Q: The target is a 4-chlorobenzoate--CoA ligase sequence from Micrococcales, possibly a single domain: MNVSPDAVEHVLADVDGVAEACVVGLPDDEWGQSVTAVLVLRPGATAPTLATVRAAVAGRLGAPSAPRGVVVVGSLPLRGPGKPDRSAVAVLARDLLAH

The starting binder is a nanobody: EVQLQASGGGLVQAGGSLRLSCAASGRTSGLYFVAWFRQAPGKEREFVTAIGLKSGSTSYTDSVKGRFTISRDNAKNTVYLEMNSLKPEDTAVYYCATVKVYIDLSIISANNMAYWGQGTQVTVSS

Backbone model:
Amino acid sequence: MNVSPDAVEHVLADVDGVAEACVVGLPDDEWGQSVTAVLVLRPGATAPTLATVRAAVAGRLGAPSAPRGVVVVGSLPLRGPGKPDRSAVAVLARDLLAH
Amino acid sequence: EVQLQASGGGLVQAGGSLRLSCAASGRTSGLYFVAWFRQAPGKEREFVTAIGLKSGSTSYTDSVKGRFTISRDNAKNTVYLEMNSLKPEDTAVYYCATVKVYIDLSIISANNMAYWGQGTQVTVSS
């Protein structure tokens, strides 16, 4: 089954407090790969819970599309004006989750 | 549910030291970091410092760099804040807080947090 990162990102942009979203696949010990939502929040916004993110995506696109992880960052790496670099976002998220 | 307990506050003279503790209990799975905030009378809660629970990466607000050190003891589910060279302007109620979503330590704010410990008073006399 194919998860459309663009479709998920569109849904996530409608979640309260989310300014930008980029969806990436990250290594997961249990599942091999997991879909992770990397979010930039609007100023002063509360971070959405994983449950909120999953519910929003599942309601619009079905449960198989729902991210299994959420990471909040200050900005998304770009590969051009207004164009997130999905590969760089994945590296950023992986490094942050190593905490 | 996650419960946080901050302790170790007290009255000290300027130049003195205190060590605060934040013990996490309950459903602690899914915690990525612990942050300390403080609130002086008549002011908003402000970020002080945070530590990533796996990496040990840290972030500090400018006014405490070089004087405060955050650390963790994963075996005890406890985070410590060692405060040295205390100044009267460090007087505040100190809170530890977290949320079950990773947030880049450089952008943590009070509005992002979901779980708050009870505060512990730190008073620095001149």

Where do they meet?

A: The site spans the target's V70–V72 strand, the adjoining V73 and G74, the stretch from G44 to L50, and the end of the chain, L96 to H99. The nanobody's CDR3 pairs backbone to backbone with the strand, while CDR2 reaches H99. Numbering is sequential along each chain, not an antibody scheme. All structures and effects here are computed, with no experimental confirmation.

Q: What does the binder substitution S57R do, in CDR2?

A: S57 has no lasting contact with the target. The mutant is predicted to stabilize the complex and becomes the baseline. R57 grazes the target's D95, L96 and H99, so extra reach may help, as may a positive charge near D95.

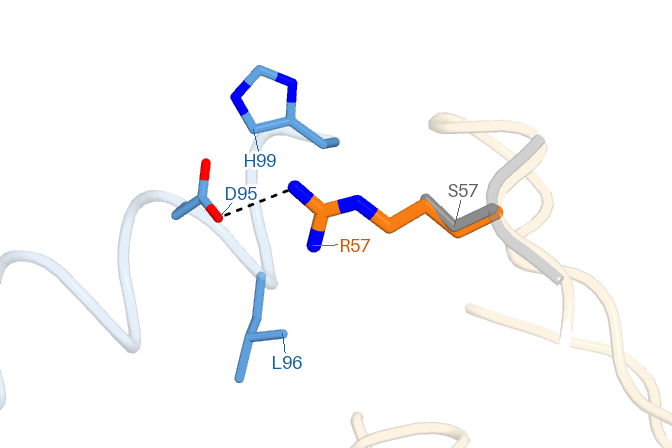
The binder's S57R beside target D95, L96 and H99, with the old side chain gray, the new one orange and target residues blue. Throughout, dashed lines are the polar contacts of just the one model drawn; the text follows the consensus of the predictions, so the two can differ.

Q: What about V101E in CDR3?

A: V101 rests against the target's T49 and V70. This substitution is predicted to destabilize the complex severely, and no reliable binding arrangement emerges. Burying a charge against a largely nonpolar patch is probably costly.

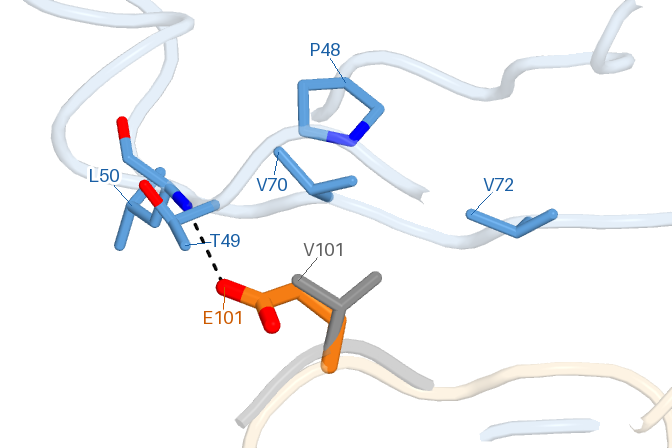
V101E with target T49, L50 and V70.

Q: And I103P, further along that loop?

A: I103 lies against the target's V72. Proline is predicted to destabilize the complex greatly, leaving the binder's placement uncertain. Its ring restricts the backbone, which may disrupt the strand pairing made by the neighboring binder residues Y102 and D104.

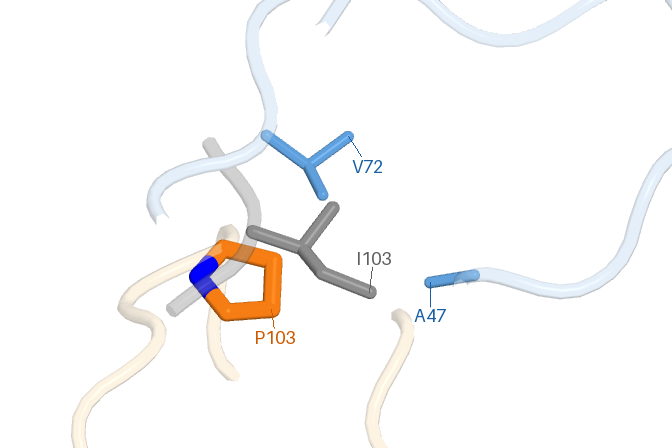
I103P near target A47 and V72.

Q: Suppose R57Q and D104G come together?

A: R57 brushes the target's D95, L96 and H99, and D104 hydrogen-bonds backbone to backbone with V72. The pair is predicted to destabilize the complex sharply, with no dependable docking, so the baseline keeps both residues. Glycine may loosen the paired backbone, and glutamine removes a charge, but their effects cannot be separated.

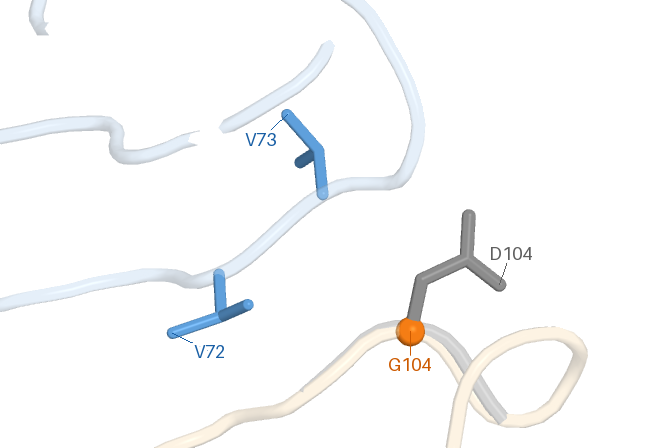
D104G alongside target V72 and V73.

Q: How does I107R fare in CDR3?

A: I107 covers the target's V72, V73 and G74. Arginine there is predicted to destabilize the complex badly, and the binder finds no convincing position. A long, charged side chain likely suits this small nonpolar surface poorly.

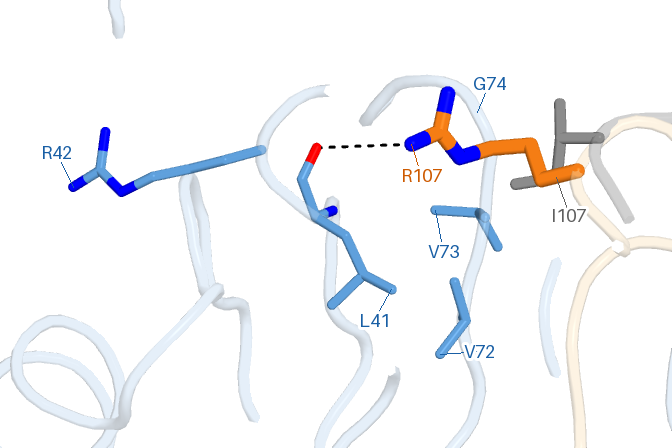
I107R with target R42, V72, V73 and G74.

Q: What happens with V99S, at the base of CDR3?

A: V99 makes no regular target contact. Serine is predicted to stabilize the complex and joins the baseline. It also stays clear of the target, and the binder's N111 and N112 lose hydrogen bonds to the backbone of target G44 and A45. The contacts do not explain the gain.

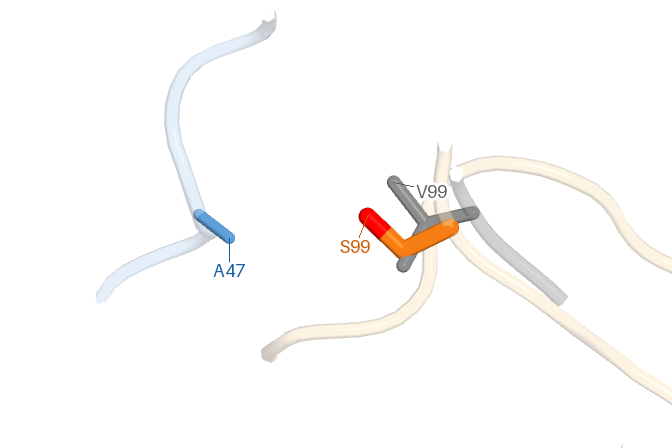
V99S near target A47.

Q: Next door, what does K100D do?

A: K100 has no consistent partner on the target. Reversing its charge is predicted to stabilize the complex, and the substitution is kept. D100 sits against the target's T49, while the binder's V101 gains contact with L50. The shorter side chain may let the loop settle closer.

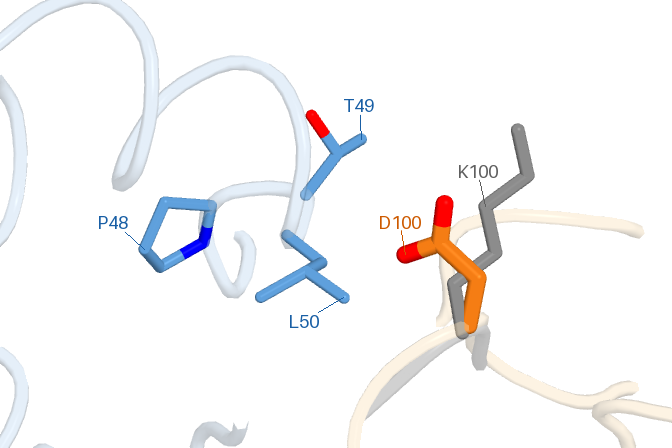
K100D beside target P48, T49 and L50.

Q: What about I103A?

A: This trims the isoleucine that meets the target's V72, and it is predicted to destabilize the complex substantially. A103 only skims V72. The binder's D100 loses target T49, I107 loses G74, and N111 trades its bond to T46 for bonds to G44 and A47. Alanine probably leaves too little bulk to seat the loop.

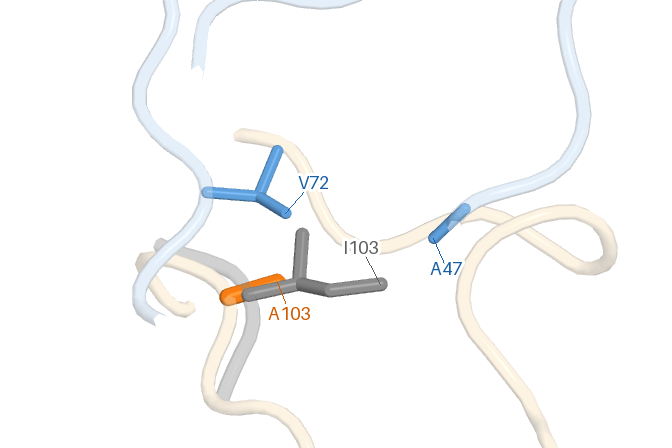
I103A with target A47 and V72.

Q: And S55L in CDR2, combined with I103Y?

A: S55 touches the target's H99, and I103 its V72. Together they are predicted to destabilize the complex heavily, with no trustworthy placement. Either larger side chain could crowd the interface, and leucine lacks serine's hydroxyl, but neither can be singled out.

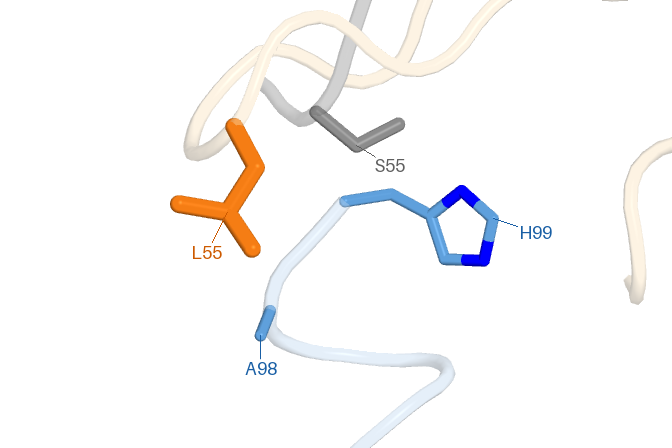
S55L next to target A98 and H99.

Q: How about I107L?

A: I107 spans the target's V72 to G74. Its isomer is predicted to destabilize the complex, though less than arginine. L107 touches the same residues and the binder's N112 gains target A47, but D100 loses T49 and D104 loses L96. Moving the side-chain branch may shift the loop, suggesting that shape matters alongside hydrophobicity.

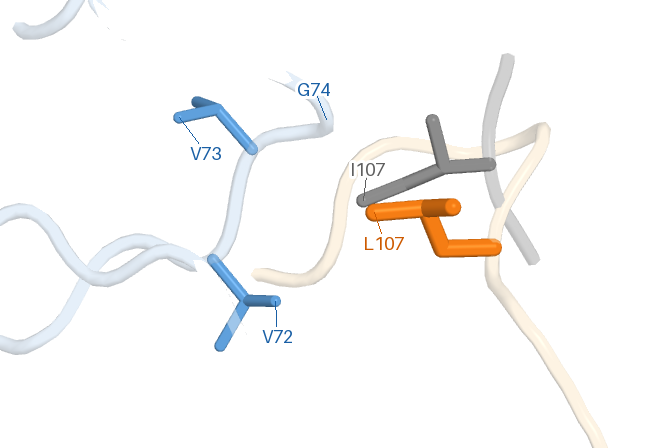
I107L with target V72, V73 and G74.

Q: What if I103L is paired with I107P?

A: Both isoleucines contact the target's V72, and I107 also reaches V73 and G74. This mutant is predicted to destabilize the complex by a wide margin. L103 still meets V72, but P107 comes away from the target. The binder's N112 gains contacts with T46 and A47, while D100 loses T49 and N111 its bond to T46. The vacated patch is a plausible cause, though leucine may contribute.

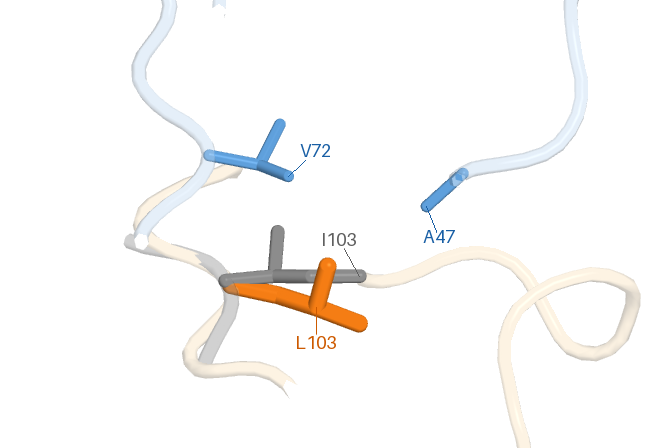
I103L near target A47 and V72.

Q: And I103M alone?

A: Again the isoleucine against target V72 is replaced. Methionine is predicted to destabilize the complex, less drastically than alanine or proline. M103 keeps the V72 contact, but the binder's I107 slips off G74. A flexible, unbranched chain may brace the loop less well than isoleucine, which branches next to the backbone and favors strand geometry.

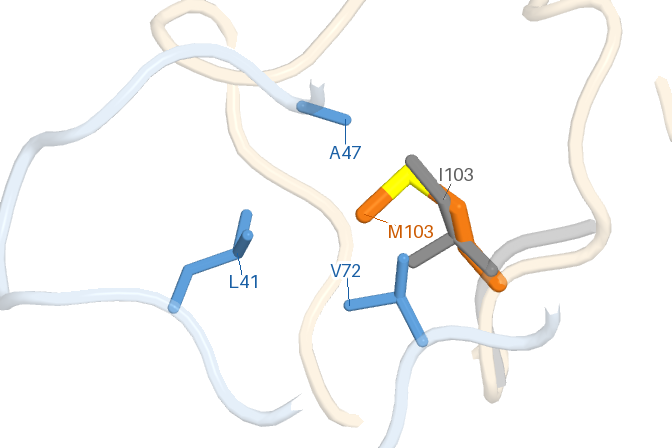
I103M among target L41, A47 and V72.

Q: What does A114Q do, near the end of CDR3?

A: A114 has no persistent target contact. Glutamine is predicted to stabilize the complex and is carried forward. Q114 reaches the target's T49, so a longer polar side chain seems to extend the interface along this loop.

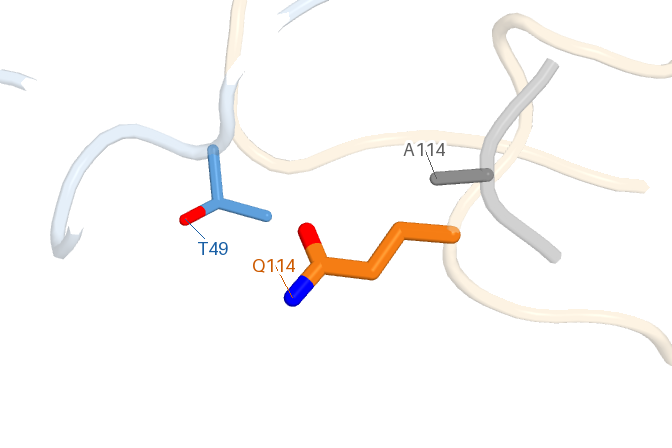
A114Q beside target T49.

Q: What about G52K and K54S in CDR2, together with Y102F?

A: G52 makes no steady contact, and K54 lightly touches the target's L97 and A98. Y102 pairs with the backbone of V70 and V72 and leans on V71, L96 and L97. The combination is predicted to stabilize the complex, so all three enter the baseline.

K52 hydrogen-bonds to the backbone of L96 and L97 and lies against L97 and H99, while S54 stands clear. F102 keeps the V72 pairing and both leucines but loses V70 and V71. Elsewhere, the binder's N111 gains G44 and Y32 loses L97. Lysine suits the exposed carbonyls at a helix end and may drive the gain, but no mutant isolates it.

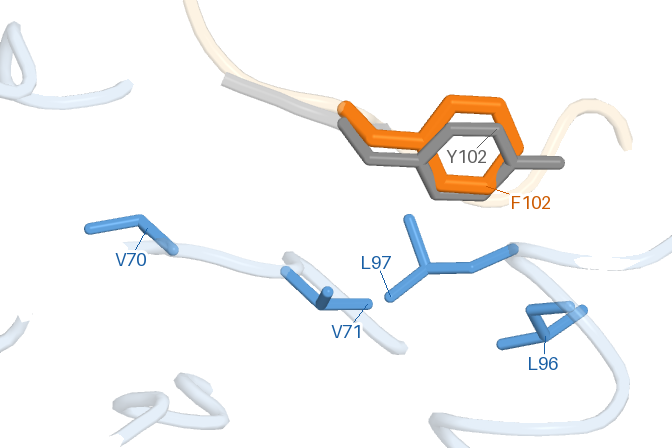
Y102F with target V70, V71, L96 and L97.

Q: And F33L in CDR1 with S109N in CDR3?

A: Neither original residue holds a target contact. The pair is predicted to stabilize the complex, and both are retained. The new side chains also stay off the target. However, the binder's F102 gains backbone pairing with V70, N112 pairs with A47, and Q114 meets A47, while V101 loses T49. An indirect adjustment of CDR3 seems likely, from either substitution or both.

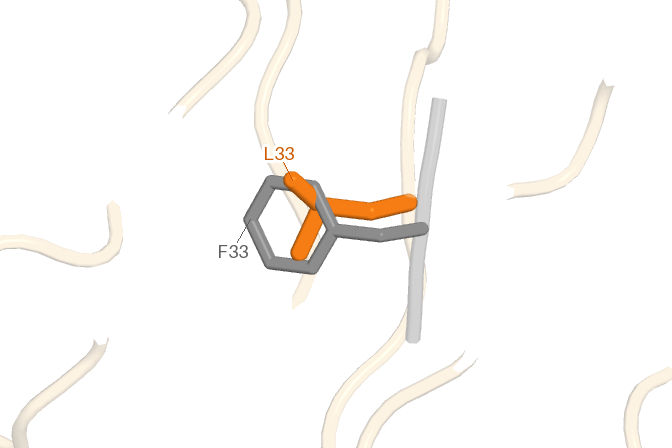
F33L, with no target residue close enough to be drawn.

Q: What does D104E do?

A: D104 pairs with the backbone of target V72 and touches L96. Glutamate is predicted to leave the complex about as stable as before, so the baseline stands. E104 keeps those contacts and adds a hydrogen bond to the G74 backbone, whose benefit may be offset by the longer chain's flexibility.

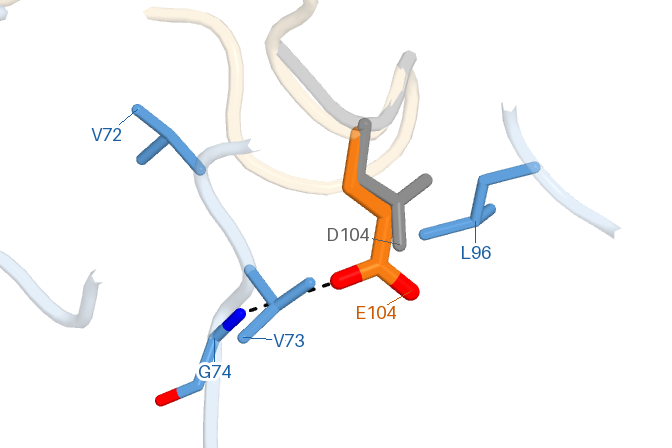
D104E with target V72, G74 and L96.

Q: Which design comes out best overall?

A: It carries F33L, G52K, K54S, S57R, V99S, K100D, Y102F, S109N and A114Q. Together these are predicted to stabilize the complex greatly relative to the start, with a confidently modelled interface.

Its sequence is: EVQLQASGGGLVQAGGSLRLSCAASGRTSGLYLVAWFRQAPGKEREFVTAIKLSSGRTSYTDSVKGRFTISRDNAKNTVYLEMNSLKPEDTAVYYCATSDVFIDLSIINANNMQYWGQGTQVTVSS

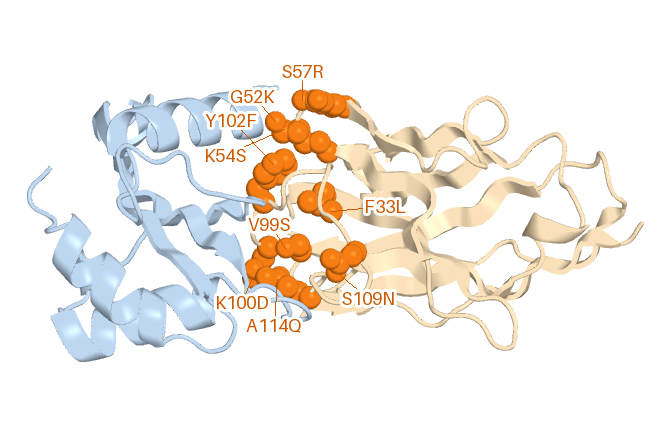
The whole final complex, with the target pale blue, the binder pale orange and side chains that differ from the start as orange spheres.

Q: What does this target want from a binder?

A: The predictions favor a CDR3 that pairs with the target's V70–V72 strand through binder positions 102 and 104 and covers it with nonpolar side chains. That means valine at 101 against L50 and V70, an aromatic ring at 102 against L96 and L97, and isoleucine at 103 and 107 over V72 to G74. Either aspartate or glutamate serves at 104.

Around that core, they favor polar residues. The binder's D100, N111, N112 and Q114 follow the target from G44 to L50, hydrogen-bonding to its backbone. In CDR2, K52 and R57 offer long, positive side chains to the target's chain end, and the small S55 bonds to H99.

They disfavor a negative charge at 101, a positive one at 107, and proline or alanine at 103. Even methionine at 103 or leucine at 107 is predicted to weaken binding, so those isoleucines are best left in place.